Client: The target is Thioesterase putative domain-containing protein, from Parachlamydiaceae.

Target sequence: MEKKVEAYLYAHIPITQAMGIKVELATPQKVILFAPLANNINHKKTVFGGSLHAVATLACWSLLYIHLHNEPFQIVITKSEVSYDAPVSEDFRAECEFPKKEEWDRFIKILKIRGKGRIRLFAKIYQKGKLCVDYHATFAVI

Starting binder sequence: MPKTLDEMFERFGEGKTAIDAGFEFLDYFWDNMTPKQEDEAEDLILEAHEKGMTARELLEILHEEFFASGNRIRER

Structure prediction before any mutation:
Amino acid sequence: MEKKVEAYLYAHIPITQAMGIKVELATPQKVILFAPLANNINHKKTVFGGSLHAVATLACWSLLYIHLHNEPFQIVITKSEVSYDAPVSEDFRAECEFPKKEEWDRFIKILKIRGKGRIRLFAKIYQKGKLCVDYHATFAVI
Amino acid sequence: MPKTLDEMFERFGEGKTAIDAGFEFLDYFWDNMTPKQEDEAEDLILEAHEKGMTARELLEILHEEFFASGNRIRER
């Protein structure tokens, strides 16, 4: 699954390859995307905030892709929020976990009835056990 | 911004099923709602669909819940 998601990202979202993104884990319950500091470094020698946001977004997007890729759905972000609680100064990982069952079941019901839906997903980036980036977003599936 | 039931029916409900009217209501007010209110609206729309309600019946419920109760949506 990891190589399938990674190949899809590189083919359809080419900037992901330039960012050096690797799919470290891709399961129905959790996605972990890796990205190197070197490709995403800023003038302060930490990770560029735009890259942190992008990798967090893609972790969430990839979780939806895993569940929905056998259907002709498009997955688009409609709204996001990110908190940069501490700088990230090394190679980093964004983690997205499967949402609450109740939220997912509601989303799937609406998707089946309406042919489109919205779902909120969360992603986090840690460094040495500290939460550095806290991300959430609403995705539209259409 | 529609505020009365009649205004909501005119904007979201005329010539529509309950499911379509409910989601037009939700899409319009999405940014005025908390995540909890969004979930509650979706649950009400799904329930209305399962019960075969009309667009007007559903919009009456949504109006009561989000405009006339203590669960009023944010105005902007």

Consultant: Every structure and binding outcome here comes from computational prediction, not from measurement.

Client: Could you check whether changing the binder's aspartate 20 to glutamate and glutamate 42 to glutamine gives the target a stronger partner?

Consultant: Yes, a stronger predicted partner. Position 20 has no lasting target contact either way, while Gln42 rests against target Arg106 and Ile110, as Glu42 does. A neutral amide may suit the nonpolar isoleucine better, but neither substitution is tested alone. Both enter the template, the best design so far, on which each new candidate is built.

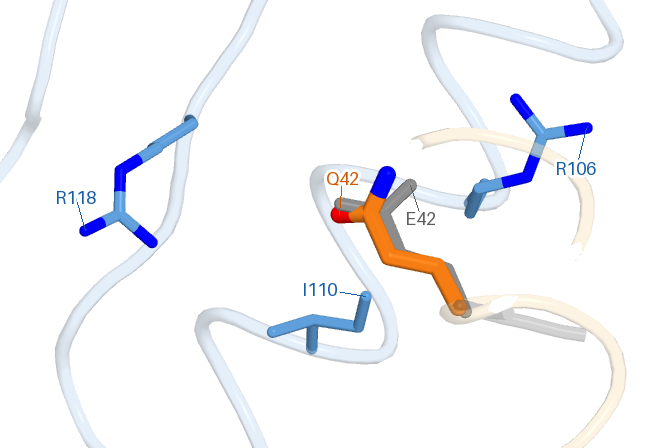
Glutamate 42 to glutamine beside target Arg106, Ile110 and Arg118, with the old side chain gray, the new one orange and target residues blue. Only one of the repeated predictions is pictured each time, with dashes for its possible hydrogen bonds; only those that persist from model to model count as bonds in the text.

Client: Does changing phenylalanine 23 to histidine and leucine 46 to phenylalanine impair binding?

Consultant: Yes, predicted binding is severely impaired, with no reliable bound arrangement. In the template, Phe23 lies against target Ile110 and Arg114, and Leu46 against target Lys109 and Ile110. A more polar ring at 23, extra bulk at 46, or both may spoil that fit.

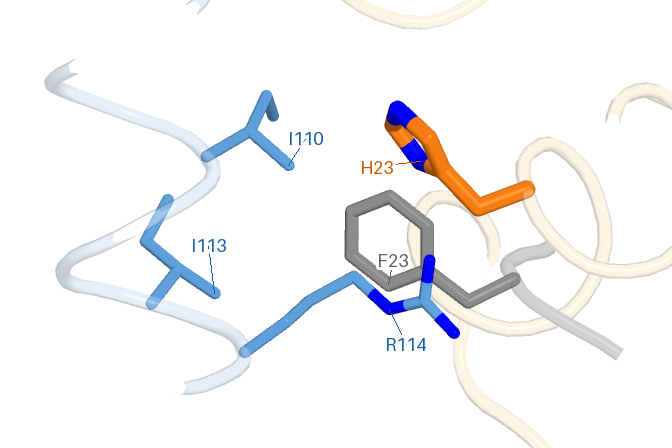
Phenylalanine 23 to histidine, with target Ile110, Ile113 and Arg114.

Client: How would you characterise the impact of tryptophan 30 to arginine and histidine 49 to alanine on the bound state?

Consultant: The modelled bound state is destabilised. Arg30 keeps tryptophan's contact with target Arg118, but brings positive charge near both it and target Arg114. Ala49 loses histidine's light touch on target Ile113. Salt bridges from binder Asp27 to target Arg118 and binder Glu38 to target Arg120 also disappear. Repulsion is a plausible cause, though either substitution could contribute.

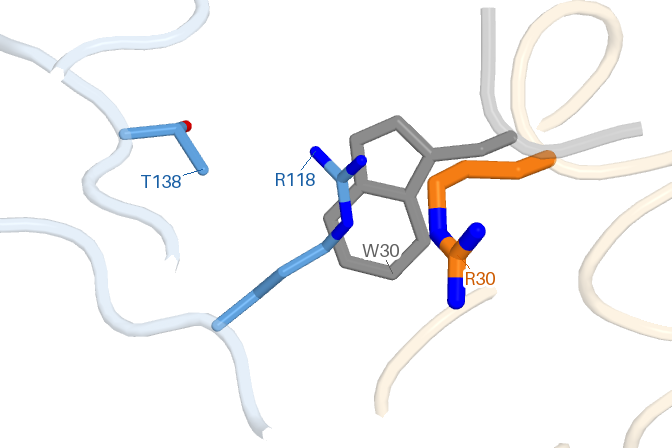
Tryptophan 30 to arginine, with target Arg118 and Thr138.

Client: State how aspartate 43 to glutamate and leucine 46 to lysine alter the interaction.

Consultant: The predicted interaction is greatly diminished, and the binder's placement becomes uncertain. The template's Asp43 forms a salt bridge with target Arg106, which a longer acid might misalign. Lysine, meanwhile, would put positive charge where leucine meets target Lys109 and Ile110.

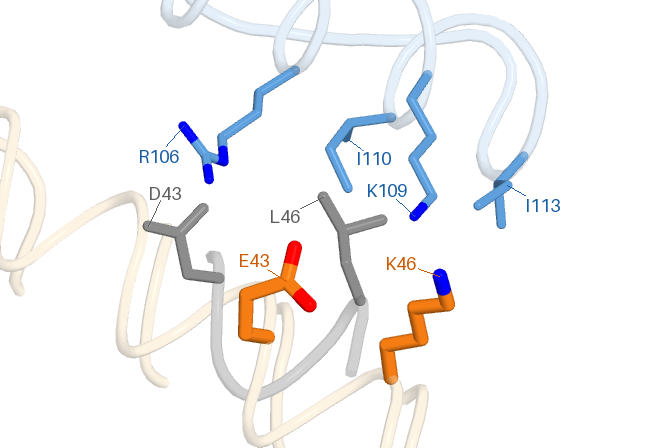
Leucine 46 to lysine and aspartate 43 to glutamate, with target Arg106, Lys109, Ile110 and Ile113.

Client: Would aspartate 27 to threonine with aspartate 39 to arginine make a stronger partner than the template?

Consultant: No, a far weaker one is predicted, without a dependable docking position. Binder Asp27 pairs with target Arg114 and Arg118, and binder Asp39 with target Arg106 and Arg120. Removing one negative charge and reversing another probably suits these arginines poorly.

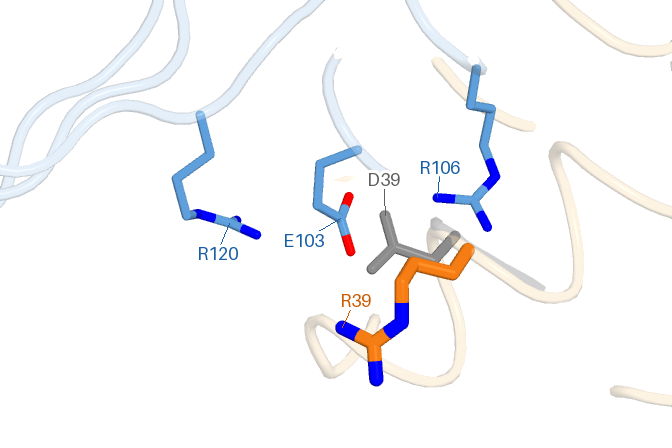
Aspartate 39 to arginine, with target Glu103, Arg106 and Arg120.

Client: Does glutamate 38 to tyrosine impair binding?

Consultant: Yes, computed binding is badly impaired. Glu38's salt bridge to target Arg120 gives way to a ring that only grazes target Arg118. Binder Trp30 gains contacts with target Thr78, Lys79 and Thr138, suggesting that the binder shifts to accommodate the ring, but these do not compensate.

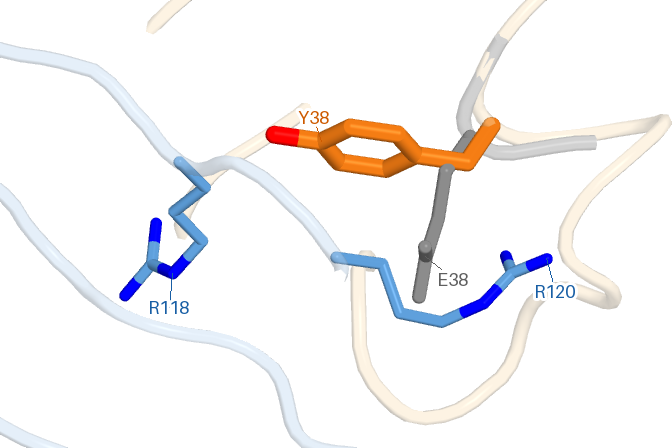
Glutamate 38 to tyrosine, with target Arg118 and Arg120.

Client: What is the impact of glutamate 38 to glutamine on the bound state?

Consultant: The predicted bound state is stabilised, and Gln38 joins the template. A hydrogen bond to target Arg120 replaces the salt bridge. Unlike tyrosine, glutamine preserves the reach and a polar link, which may matter more here than charge. The contacts do not explain why it surpasses glutamate.

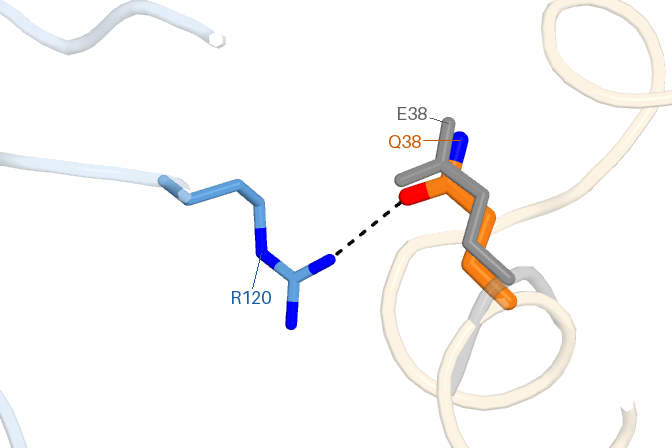
Glutamate 38 to glutamine, with target Arg120.

Client: How do aspartate 27 to threonine and aspartate 39 to glutamine alter the interaction?

Consultant: It is expected to be greatly diminished, and no trustworthy complex emerges. Both new side chains can form hydrogen bonds, but neither offers the charge that the aspartates present to target Arg106, Arg114, Arg118 and Arg120. Polarity alone at both positions seems insufficient.

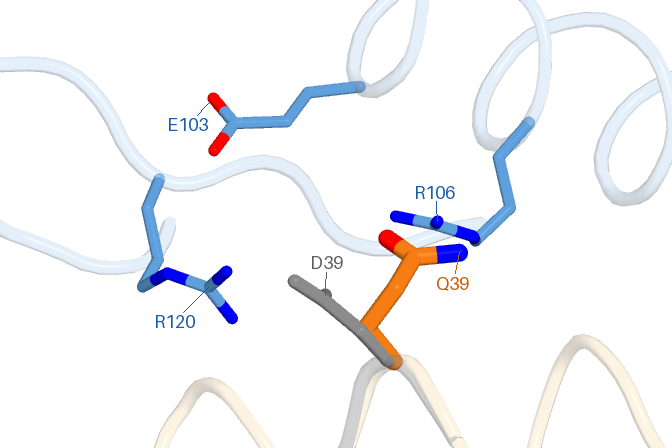
Aspartate 39 to glutamine, overlaid on the template's pose, with target Glu103, Arg106 and Arg120.

Client: Could you check whether phenylalanine 23 to methionine with aspartate 39 to leucine makes a stronger partner?

Consultant: It makes a much weaker predicted partner, with no settled placement. Methionine lacks the flat ring that meets target Ile110 and Arg114, and leucine cannot form salt bridges with target Arg106 and Arg120. Either loss could be responsible.

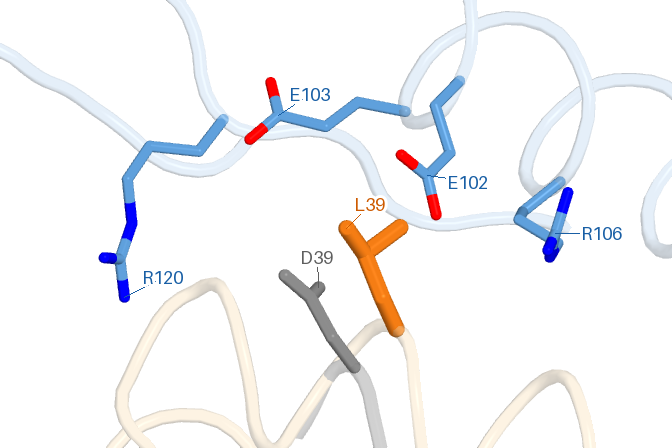
Aspartate 39 to leucine, with target Glu102, Glu103, Arg106 and Arg120.

Client: Does aspartate 39 to tryptophan, on its own, impair binding?

Consultant: Yes, modelled binding suffers heavily. Trp39 still touches target Arg106, but the salt bridges to it and to target Arg120 are gone. Aspartate sits near the like charge of target Glu103, yet relieving that apparently cannot offset placing a bulky, largely nonpolar ring among charged residues.

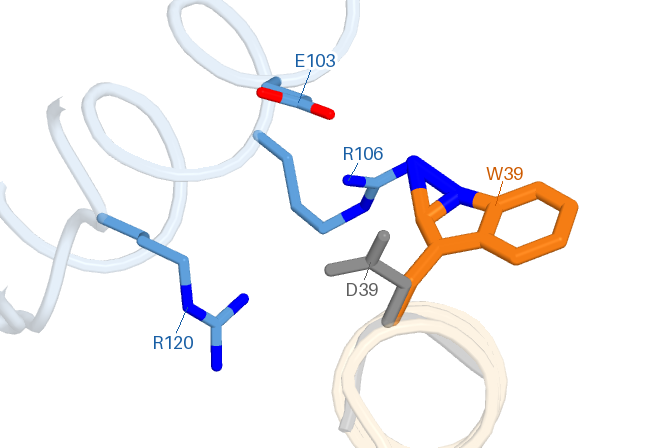
Aspartate 39 to tryptophan, with target Glu103, Arg106 and Arg120.

Client: How would you characterise the bound state with aspartate 43 to leucine and leucine 46 to arginine?

Consultant: It is strongly destabilised in the prediction, leaving its geometry unclear. Leu43 cannot keep aspartate's salt bridge to target Arg106, and Arg46 would replace nonpolar contact with positive charge beside target Lys109. This echoes the Lys46 candidate, although both also change position 43.

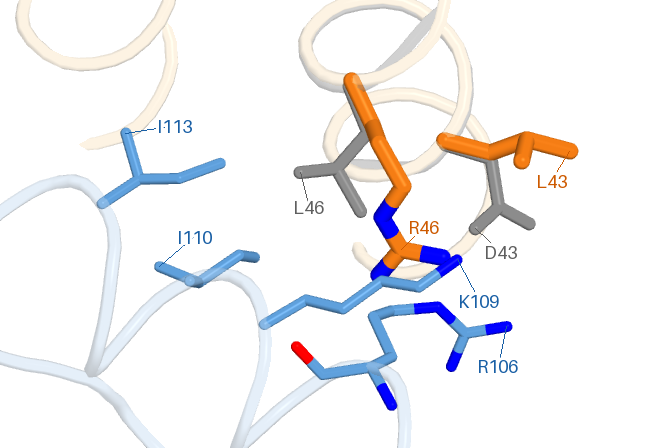
Leucine 46 to arginine and aspartate 43 to leucine, overlaid on the template's pose, with target Arg106, Lys109, Ile110 and Ile113.

Client: State how the glutamine 42 to tryptophan substitution alters the interaction.

Consultant: The computed interaction is sharply diminished, with no convincing bound position. Glutamine, like glutamate before it, fits against target Arg106 and Ile110. Tryptophan is probably too large for that space, so Gln42 stays.

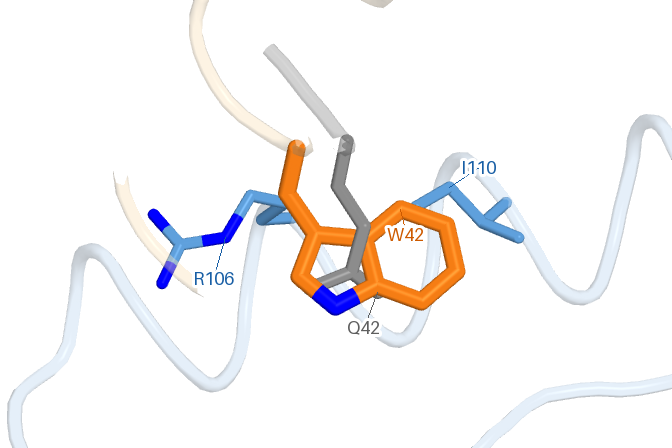
Glutamine 42 to tryptophan, with target Arg106 and Ile110.

Client: Do aspartate 27 to leucine and aspartate 39 to leucine give the target a stronger partner?

Consultant: No, a far weaker one is expected, and it cannot be placed reliably. Leucine branches much as aspartate does but has no charge or hydrogen-bonding group on its side chain, so the target arginines facing these positions presumably lose their partners.

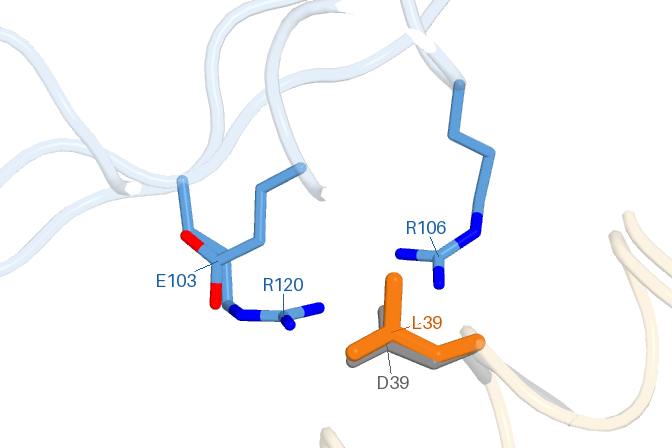
Aspartate 39 to leucine, overlaid on the template's pose, with target Glu103, Arg106 and Arg120.

Client: Does tryptophan 30 to tyrosine impair binding?

Consultant: No, predicted binding is left essentially intact. Tyr30 lies against target Arg118, as tryptophan does, and also reaches target Thr138. Either aromatic ring seems to offer the arginine a suitable flat surface. With no clear gain, the template keeps Trp30.

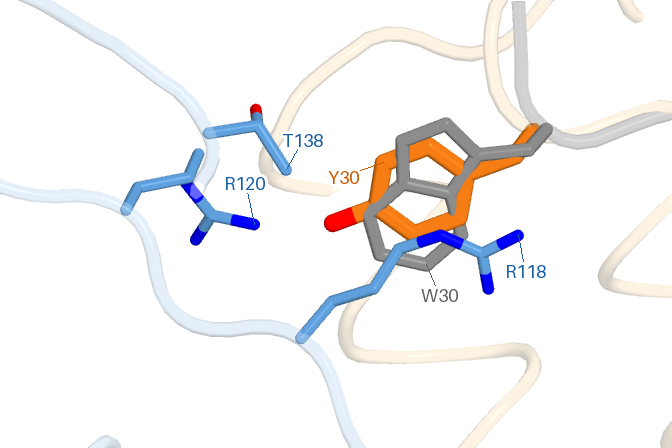
Tryptophan 30 to tyrosine, with target Arg118, Arg120 and Thr138.

Client: What impact do isoleucine 19 to valine and glutamate 75 to aspartate have on the bound state?

Consultant: Its modelled stability is about the same, so neither is kept. Ile19 rests on target Ile113, which the shorter valine only brushes, suggesting that close contact there is dispensable. Position 75, in a binder loop, has no steady target contact with either acid.

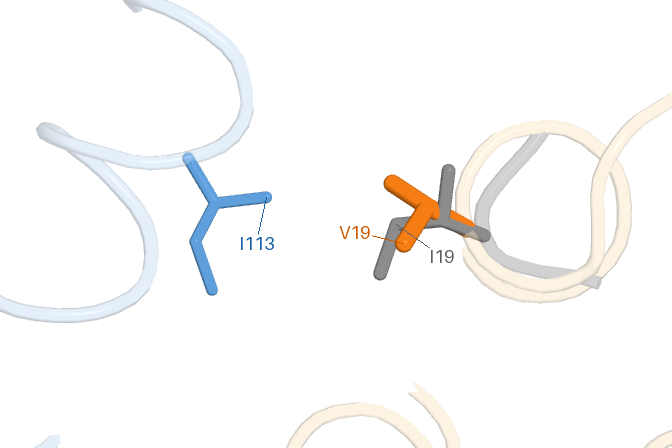
Isoleucine 19 to valine, with target Ile113.

Client: Tell me how phenylalanine 23 to tyrosine and proline 35 to tryptophan alter the interaction.

Consultant: The predicted interaction is greatly diminished. Tyr23 retains the contacts with target Ile110 and Arg114, while Trp35 keeps proline's contact with target Arg120 and adds target Phe122 and His136. However, binder Gln42 loses touch with target Ile110. The added hydroxyl or the larger ring may disturb the central fit.

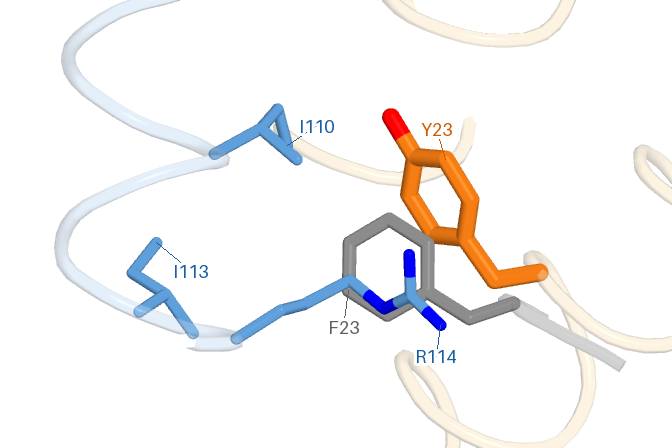
Phenylalanine 23 to tyrosine, with target Ile110, Ile113 and Arg114.

Client: Could you check whether aspartate 39 to asparagine makes a stronger partner?

Consultant: It makes a roughly equivalent one in the prediction, so Asp39 stays. Asn39 gives up both salt bridges, but still lies against target Arg106, hydrogen-bonds to it and avoids the like charge of target Glu103. These effects may cancel. Set beside tryptophan, this suggests that small size and polarity matter more here than charge.

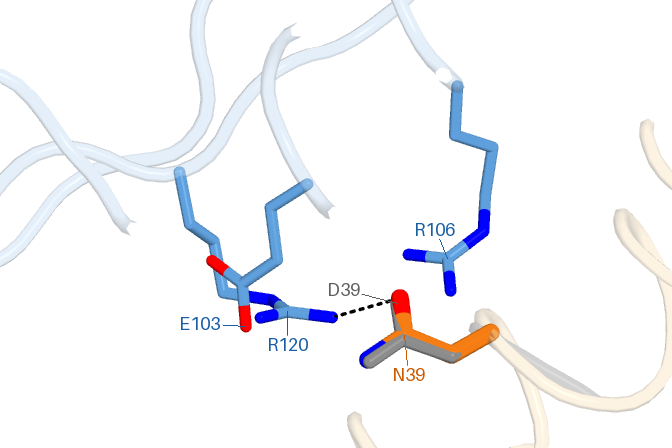
Aspartate 39 to asparagine, with target Glu103, Arg106 and Arg120.

Client: Do tryptophan 30 to aspartate and aspartate 43 to glutamine impair binding?

Consultant: Yes, computed binding is severely impaired. Asp30 trades the ring's contact for salt bridges to target Lys79 and Arg118, while Gln43 meets target Arg106 through a hydrogen bond in place of a salt bridge. Some contacts appear elsewhere, but binder Asp27 loses its bridge to target Arg114, and binder Asp39 and Gln42 no longer nestle against target Arg106. The new charge pairs apparently cannot repay this rearrangement.

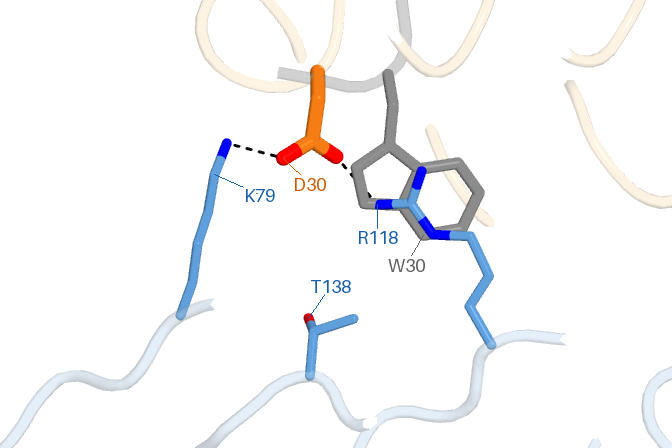
Tryptophan 30 to aspartate, with target Lys79, Arg118 and Thr138.

Client: How would you characterise the impact of methionine 8 to leucine and isoleucine 19 to valine?

Consultant: The predicted bound state is stabilised, and both enter the template. Position 8, in the binder's first helix, has no lasting target contact either way, and Val19 again only skims target Ile113. The contacts do not explain the gain. Leucine might help the binder's own fold, but it is never tested alone.

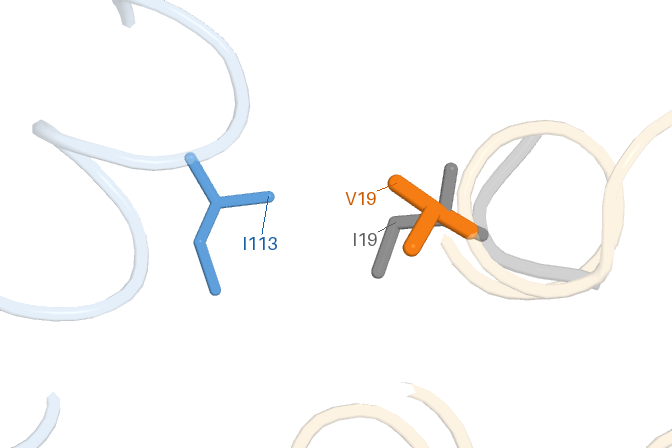
Isoleucine 19 to valine, with target Ile113.

Client: Which candidate is best overall?

Consultant: That one, carrying Leu8, Val19, Glu20, Gln38 and Gln42. It ranks far above the start in predicted binding, and its interface is modelled with confidence.

Final binder sequence: MPKTLDELFERFGEGKTAVEAGFEFLDYFWDNMTPKQQDEAQDLILEAHEKGMTARELLEILHEEFFASGNRIRER

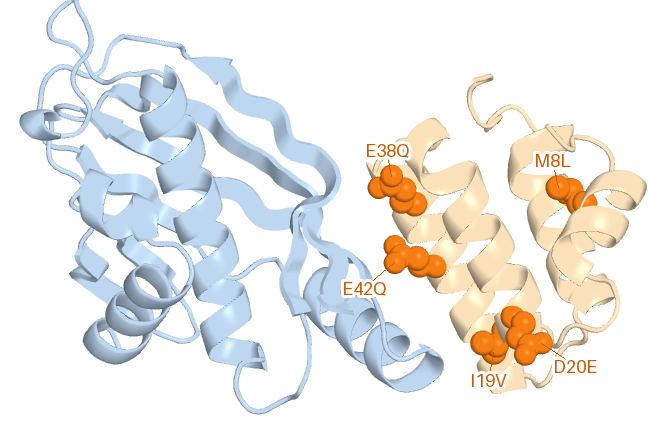
The whole final complex, with the target pale blue, the binder pale orange and side chains that differ from the start as orange spheres.

Client: What does this target want from a binder?

Consultant: The predictions favor nonpolar contact around target Ile110, with acidic or neutral polar partners for the surrounding arginines. On the binder's second helix, that means Phe23 against target Ile110 and Arg114, Asp27 bridging target Arg114 and Arg118, and tryptophan or tyrosine at 30 against target Arg118.

On the third helix, they favor glutamine at 38 for target Arg120, and aspartate or asparagine at 39 for target Arg106, which also meets binder Gln42 and Asp43. Binder Leu46 covers target Lys109 and Ile110, while binder Pro35 and His49 touch target Arg120 and Ile113 respectively. The preferences at 23, 27, 35, 43, 46 and 49 are less certain, since they rest on paired substitutions.

The predictions argue against bulky rings at 38, 39 or 42 and, from paired changes, against positive charge at 30, 39 or 46 or removing the acids at 27 and 39 together. Even on this positively charged surface, they favor side chains that fit over simply adding salt bridges.